Reshaping a minibinder for the repressor NicR

The target is NicR, an HTH-type transcriptional repressor from Pseudomonadota: MAQLGARPGFLIRRLHQIHVALFAEECGVFGITPVQYSIMCVAQARPGLDQSELTQEVGVDRATLANVLARLEKRALVRRERTTRDRRLKRVYLTETGAALLEEMAEPARRAHARTIAALTGGDRDAFLDALTRLVIAGNEYGRAPMRIG

The starting binder is a 94-residue miniprotein: ERRISLRDFLRQFFIYLEEQGDAGSEEDRVEILRFFLNVFIQQRGRNSPEAQEFARRILEIFRSALRGSGGDLEDFLDALDNFDDDFDEFFEDS

Computed backbone of the complex, before any changes:
């Protein structure tokens, strides 16, 4: 039983839940979750990605992305436009309302991320982030939605 | 201005659960809410036996809502409508 708490999958899930709760504390007044925030940031940096490309950029599965996009579109934070070449292919863009919201969220979101790992200091923090990055890169091709690194 | 209300915090919890897609068992959802409430309490600096009792009551309301209606946000919020408003003021007085 004590060994269950040391398993990487359990620890990763717990840390993720802690991060989501801290993000809710800092950014919940905006009604935006971490996945929603990531999608908006990607849409700002790379306008016009379709759902498949967004799945790769954000690292969530297709069903999750579809649900999140629908919520963001309902709030007019993103918009989707059909291409002339394939009407099933919709490109995602951040709206002016969405961009203004990202501006307001920049500092609270930074605090949420920093607080998630605040118990680690100096070299321990750097080593943790490096190890996590290496694990994600090595495992990226096995995931249902491989992330773009960087 | 930057302090999320308990009600909005709980709404974020439900959005998070829906985004999971495979939320697991009733007890998994209750455990996730317990973590969320502990974060909320600790971030307000008001961790006390009274705050823990309020959290326990919220967890009971949530568990009851899960059994009655399958965990719908509206069912949970409906169950909270009878909740004592003193809880909200307890966290907002500081």
């Amino acid at each position: 039983m004590a060994q269950l708490g040391a398993r990487p999958g359990f620890l990763i899930r717990r840390l993720h839940q802690i991060h989501v709760a801290l993000f809710a504390e800092e950014c919940g007044v905006f009604g935006i979750t971490p996945v929603q925030y990531s999608i908006m940031c990607v849409a700002q940096a790379r306008p016009g990605l379709d759902q498949s490309e967004l799945t790769q950029e954000v690292g969530v599965d297709r069903a999750t992305l579809a649900n999140v996009l629908a919520r963001l579109e309902k709030r007019a934070l993103v918009r989707r436009e059909r291409t002339t070449r394939d009407r099933r292919l919709k490109r995602v863009y951040l709206t002016e309302t969405g961009a203004a919201l990202l501006e307001e969220m920049a500092e609270p979101a930074r605090r949420a991320h920093a607080r998630t790992i605040a118990a680690l200091t100096g070299g321990d923090r750097d080593a943790f982030l490096d190890a996590l990055t290496r694990l994600v890169i090595a495992g990226n091709e096995y995931g249902r939605a491989p992330m773009r690194i960087g | 201005e930057r302090r999320i209300s308990l009600r909005d915090f709980l709404r974020q919890f439900f959005i998070y659960l829906e985004e999971q897609g495979d939320a697991g068992s009733e007890e998994d959802r209750v455990e996730i809410l317990r973590f969320f409430l502990n974060v909320f309490i600790q971030q307000r600096g008001r961790n006390s036996p009274e705050a823990q009792e309020f959290a326990r009551r919220i967890l009971e309301i949530f568990r009851s809502a899960l059994r009655g209606s399958g965990g719908d946000l509206e069912d949970f919020l409906d169950a909270l409508d009878n909740f004592d408003d003193d809880f909200d003021e307890f966290f907002e007085d500081s």

The site follows a target helix from Arg14 to Val29, continues through the Gly31 to Thr33 loop, and takes in nearby residues such as Val68, Arg71 and Arg115. The binder meets it with an opening loop and its first two helices. Each design is compared with the parent sequence, meaning the best one so far. All structures and binding effects here are computed and would need confirming by experiment.

Problem: Tag the I4T/D8Q design as predicted better, worse or tied.

Solution: Far better. In the binder's opening loop, Ile4 rests against target Glu25, Gly28 and Val29, whereas Thr4 hydrogen bonds to their backbone, plausibly capping the end of the target helix. On helix 1, Gln8 reaches target Val29 where Asp8 has no steady contact. Binder Glu31 loses its salt bridge to target Arg14, but the trade is favorable. Either substitution could drive the gain, and both enter the parent sequence.

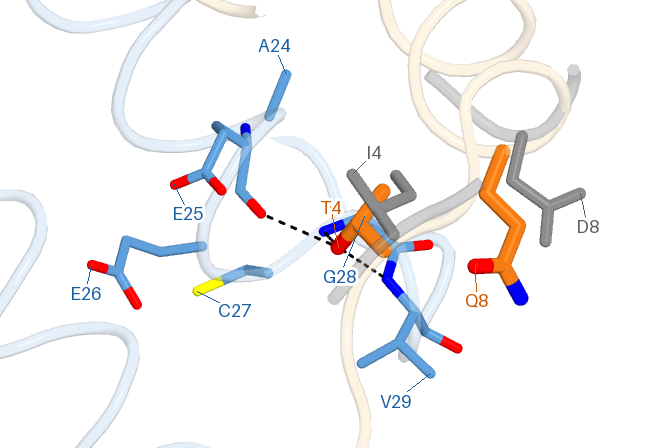
I4T/D8Q beside target Glu25, Gly28 and Val29, with old side chains gray, new ones orange and target residues blue. Throughout, dashed lines are the polar contacts of just the one model drawn; the text counts only contacts that most of the models share.

Problem: Is R2E/E19Q predicted to be a stronger or a weaker binder than the parent sequence?

Solution: A much weaker one, with no reliable bound structure. Binder Arg2 forms a salt bridge with target Glu104, while Glu19 on helix 1 hydrogen bonds to target Thr33 and touches Val68. Reversing one charge and removing the other may loosen both regions, and the pair is dropped.

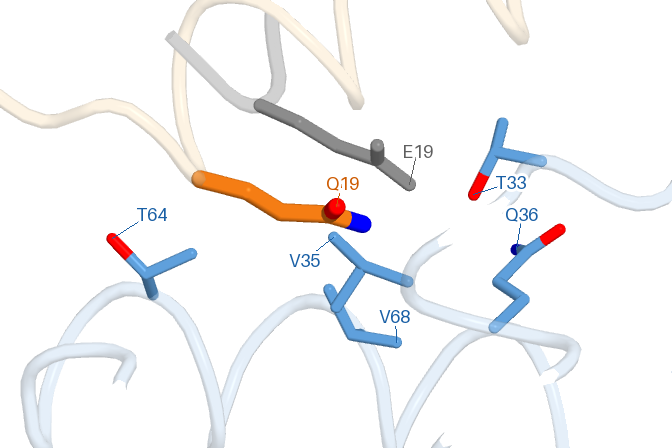
E19Q near target Thr33, Gln36 and Val68.

Problem: Is R3W/Q8M likely to strengthen binding?

Solution: No, it is predicted to weaken it sharply, and the binder cannot be placed with confidence. Loop residue Arg3 has no steady partner, and binder Gln8 lies against target Val29. Methionine might seem a natural neighbor for valine, but this more hydrophobic pair is not kept.

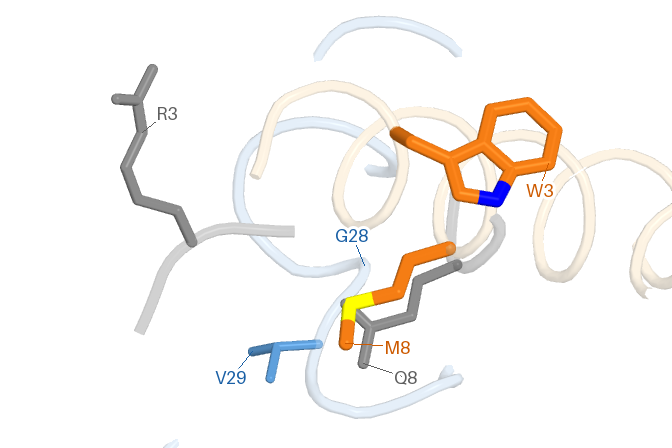
R3W/Q8M near target Gly28 and Val29.

Problem: How is predicted binding affected by R2H/Q12E?

Solution: Very negatively, and no dependable complex emerges. Histidine is a poor stand-in for the charge that binder Arg2 offers target Glu104. Binder Gln12 sits against target Ala24, Gly28 and Gly31, which have no positive charge to balance a glutamate. Either could explain the loss, and the parent sequence stands.

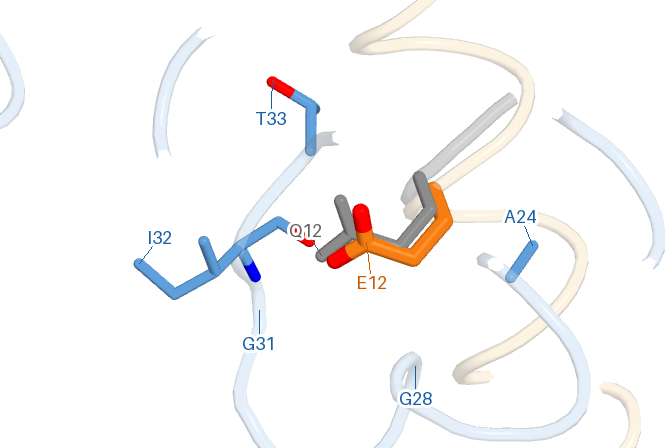
Q12E among target Ala24, Gly28 and Gly31.

Problem: Up, down or flat: where does E19D/F36K send predicted binding?

Solution: Far down, leaving the binding mode uncertain. Aspartate keeps the charge of binder Glu19 but may be too short to reach target Thr33. On helix 2, Phe36 covers target Val20 and Ala21, a nonpolar patch that probably suits lysine badly. Neither substitution is retained.

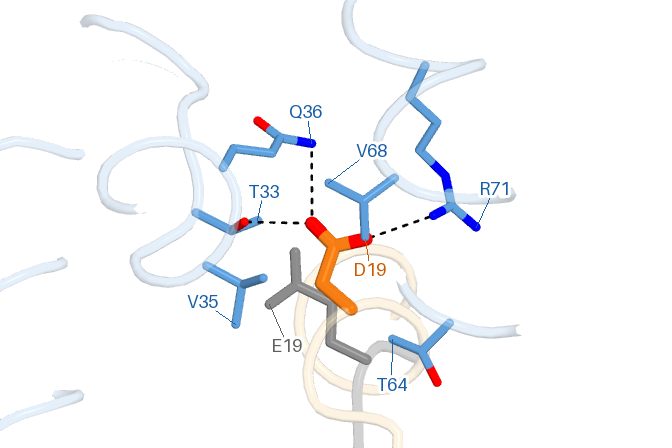
E19D near target Thr33, Val68 and Arg71.

Problem: Does R2L/Y16L gain or lose predicted affinity?

Solution: It loses a great deal, with no convincing fit, and is discarded. Leucine cannot replace the salt bridge from binder Arg2 to target Glu104. On helix 1, Tyr16 lies against target His16 and Val20, and a smaller side chain may cover them less well.

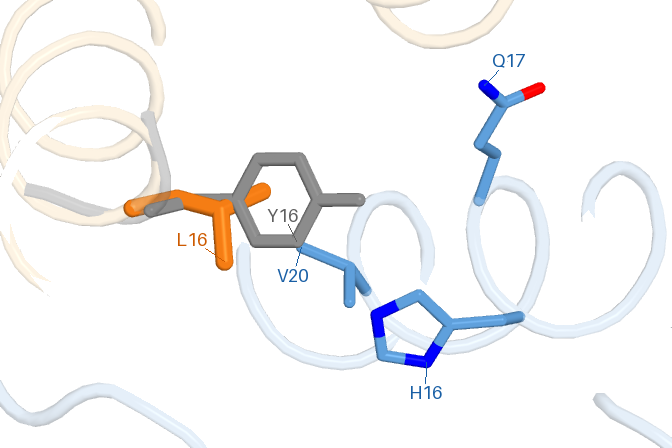
Y16L beside target His16, Gln17 and Val20.

Problem: Better, worse or tie: what is the prediction for T4Y/F35W?

Solution: Far worse, with no trustworthy placement. Tyrosine carries its hydroxyl much farther out than binder Thr4, probably too far for the same bonds to the target backbone. Tryptophan may crowd target Arg14, Gln17 and Ile18, which Phe35 meets from helix 2. The parent sequence is unchanged.

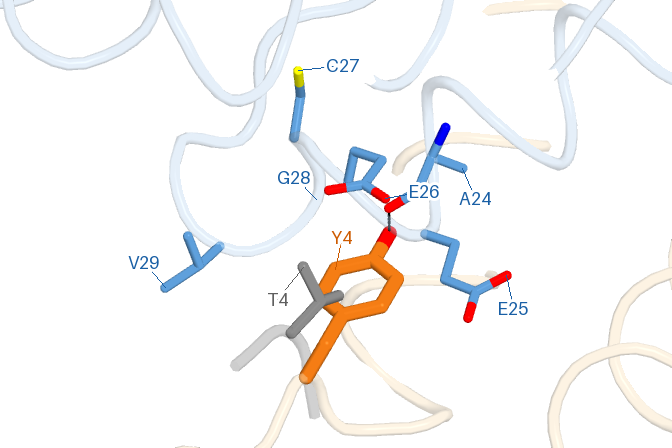
T4Y beside target Glu25, Gly28 and Val29.

Problem: Which describes F9Y/R44N in the predictions, a stronger binder or a weaker one?

Solution: A weaker one. On helix 1, Tyr9 touches target Ala24 and Glu25 just as Phe9 does. On helix 2, however, Asn44 only grazes target Glu25, where Arg44 forms a salt bridge. That loss is a plausible cause, though contacts with target Leu22 also disappear. The design is set aside.

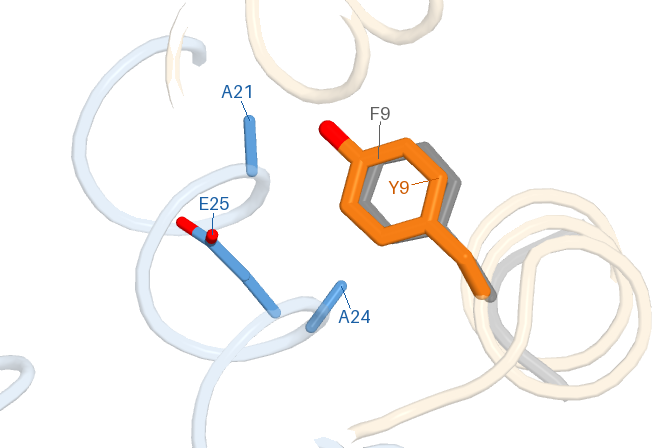
F9Y near target Ala21, Ala24 and Glu25.

Problem: Should we expect R2E/R44S to strengthen binding?

Solution: No, it is expected to weaken it and is not kept. Binder Glu2 still touches target Val29, but the salt bridges from Arg2 to target Glu104 and from Arg44 to target Glu25 are gone. Since this design still docks with R2E present, E19Q probably contributes to the earlier collapse of R2E/E19Q.

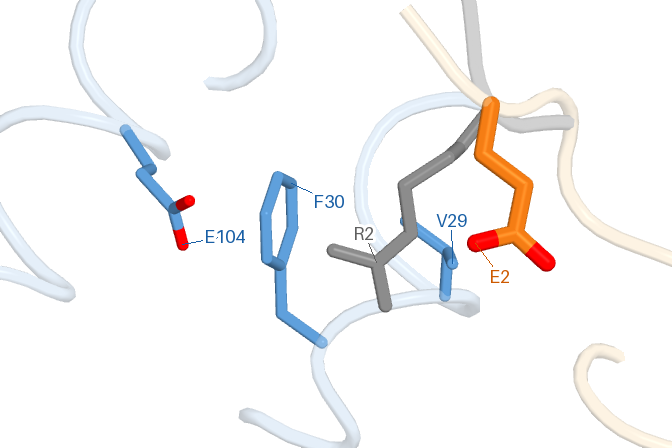
R2E near target Val29, Phe30 and Glu104.

Problem: How does R3G/Q8R affect modelled binding?

Solution: Very negatively, leaving no credible bound arrangement. Binder Arg3 has no steady contact to lose, but glycine may make the loop carrying Thr4 more flexible. Arginine may also fit target Val29 less well than binder Gln8 does. Both substitutions are dropped.

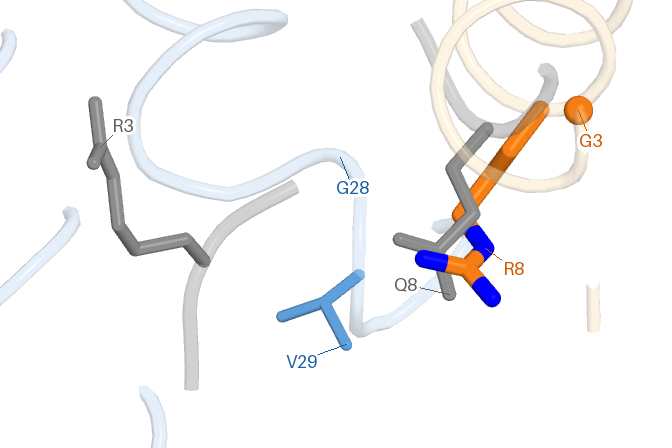
R3G/Q8R near target Gly28 and Val29.

Problem: Is computed binding up, down or flat with Q12R/R44H?

Solution: Steeply down, and the binder's position is unresolved. Arginine may be too bulky where binder Gln12 approaches the target's small Ala24, Gly28 and Gly31. Histidine at binder position 44 probably also gives up the salt bridge to target Glu25. The parent sequence stays.

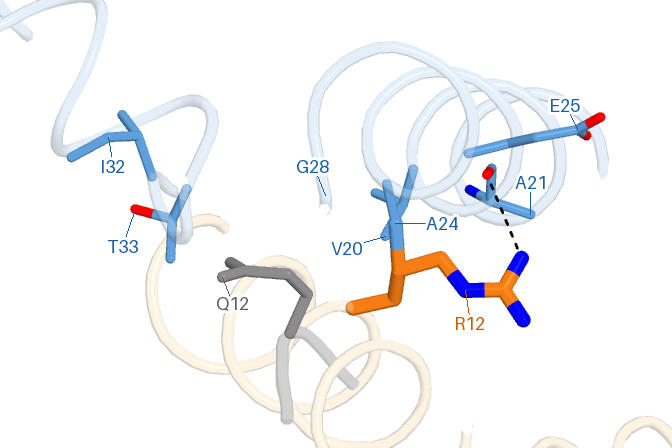
Q12R near target Ala24, Gly28 and Ile32.

Problem: Is I15M/G68E expected to gain or lose affinity?

Solution: It gains predicted affinity and becomes the parent sequence. On helix 1, Ile15 touches target Thr33, while the longer, flexible Met15 also reaches Gly31, which binder Gln12 releases. Binder Phe40 picks up target Glu25. Position 68 on helix 3 has no steady target contact before or after, but replacing glycine may stabilize that helix, so the credit cannot be assigned.

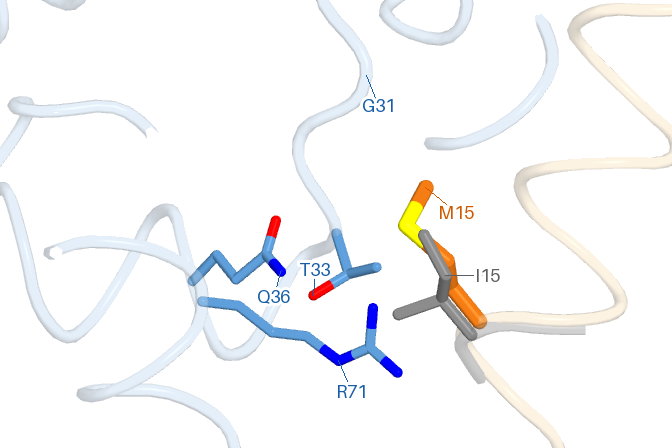
I15M beside target Gly31, Thr33 and Gln36.

Problem: Tag the prediction for Q43D/R44N as better, worse or tie.

Solution: Worse. On helix 2, Gln43 touches target Leu22 and Glu25 and hydrogen bonds to Arg115. Asp43 makes a salt bridge to Arg115, but leaves Leu22 and puts a negative charge beside Glu25. Binder Asn44 offers Glu25 a hydrogen bond in place of a salt bridge. The charge balance there probably suffers, and the pair is discarded.

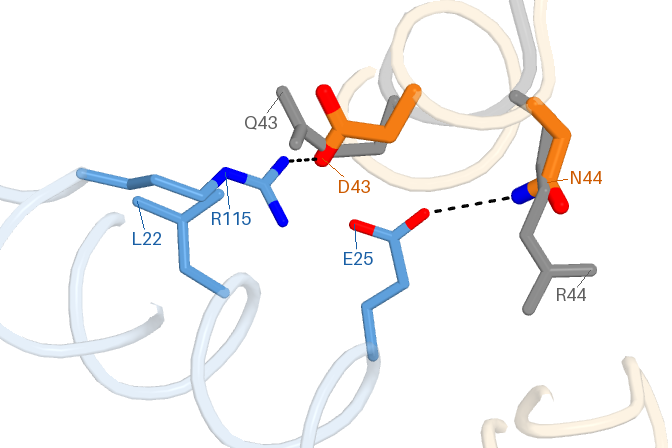
Q43D/R44N near target Leu22, Glu25 and Arg115.

Problem: Is F35I/S64A modelled as a stronger or a weaker binder than the parent sequence?

Solution: A stronger one, and both substitutions are carried forward. Binder Ile35 meets target Arg14, Gln17 and Ile18 just as Phe35 does, and position 64 on helix 3 has no steady contact either way. The contacts do not explain the gain, though isoleucine may fit more comfortably and alanine generally favors helices.

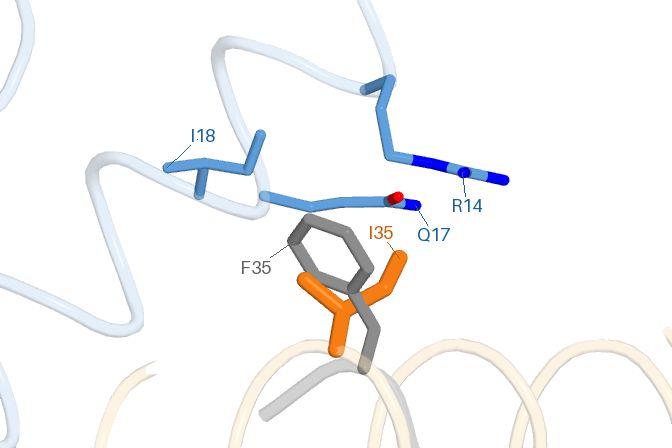
F35I against target Arg14, Gln17 and Ile18.

Problem: Is M15Q/R44K likely to tighten binding?

Solution: No, weaker binding is predicted, so the parent sequence holds. Binder Gln15 keeps target Thr33 and adds a hydrogen bond to Gln36, but loses methionine's contact with Gly31. Binder Lys44 keeps the positive charge yet makes no steady contact, suggesting that target Glu25 is better served by arginine's reach and geometry.

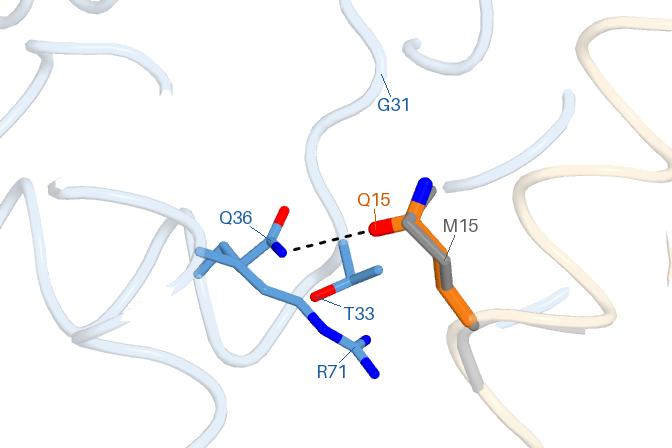
M15Q near target Gly31, Thr33 and Gln36.

Problem: How is computed binding affected by I32Q/L59I?

Solution: Negatively. Position 32 on helix 2 only brushes target Gln17 with either side chain, and position 59 on helix 3 has no steady target contact. Binder Arg2 loses touch with target Val29, but the contacts explain little. The binder's own packing may be disturbed, and neither substitution is kept.

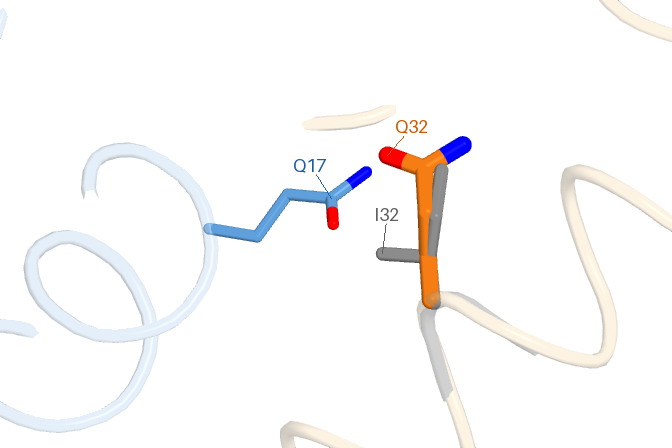
I32Q beside target Gln17.

Problem: Up, down or flat: what does E19L/E31K do to predicted binding?

Solution: Far down, with no reliable docking, and the pair is dropped. Binder Glu19 touches target Thr33, Val35 and Val68, and leucine cannot reproduce its hydrogen bond to Thr33. In this parent sequence, Glu31 on helix 2 again pairs with target Arg14, so lysine may turn attraction into repulsion.

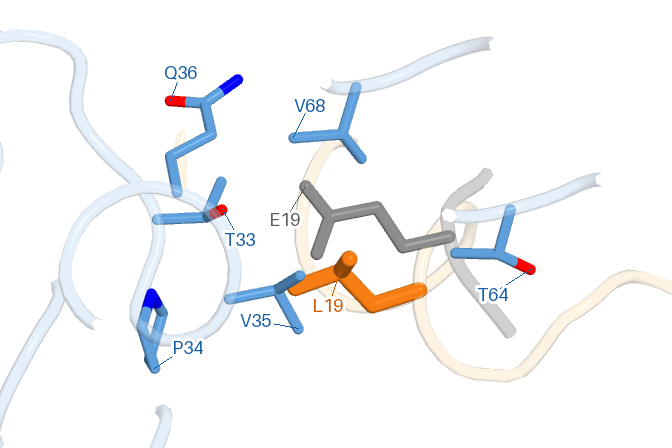
E19L, laid onto the earlier design's pose, near target Thr33, Val35 and Val68.

The best design overall carries I4T/D8Q/I15M/F35I/S64A/G68E. It has a confidently modelled interface and is predicted to bind far better than the start.

Its sequence is: ERRTSLRQFLRQFFMYLEEQGDAGSEEDRVEILRIFLNVFIQQRGRNSPEAQEFARRILEIFRAALRESGGDLEDFLDALDNFDDDFDEFFEDS

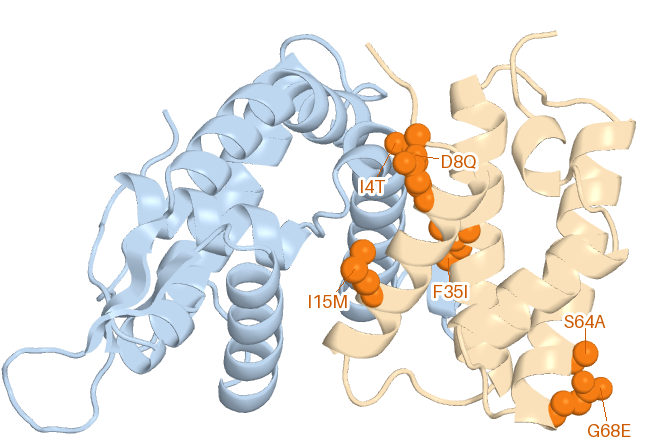
The whole final complex, with the target pale blue, the binder pale orange and side chains that differ from the start as orange spheres.

What does NicR want from a binder? Because the substitutions come in pairs, each position's preference is an inference. In the opening loop and helix 1, the predictions favor a small hydrogen bond donor, Thr4, at the end of the target helix, neutral Gln8 and Gln12 alongside it, and flexible Met15 over target Gly31 and Thr33. They also favor keeping Glu19 against target Thr33, since every design replacing it fares far worse.

Along the target helix, the favored binder offers aromatic Phe9, Tyr16 and Phe36 and aliphatic Ile35 and Val39. Polar partners surround them: binder Glu31 with target Arg14, binder Glu18 with target Arg71, binder Gln43 with target Arg115, and binder Arg44 with target Glu25. The predictions argue against bulk at binder position 4, charge at 12 or 36, an acid at 43 beside target Glu25, and giving up the binder's Arg2, Glu19 or Arg44.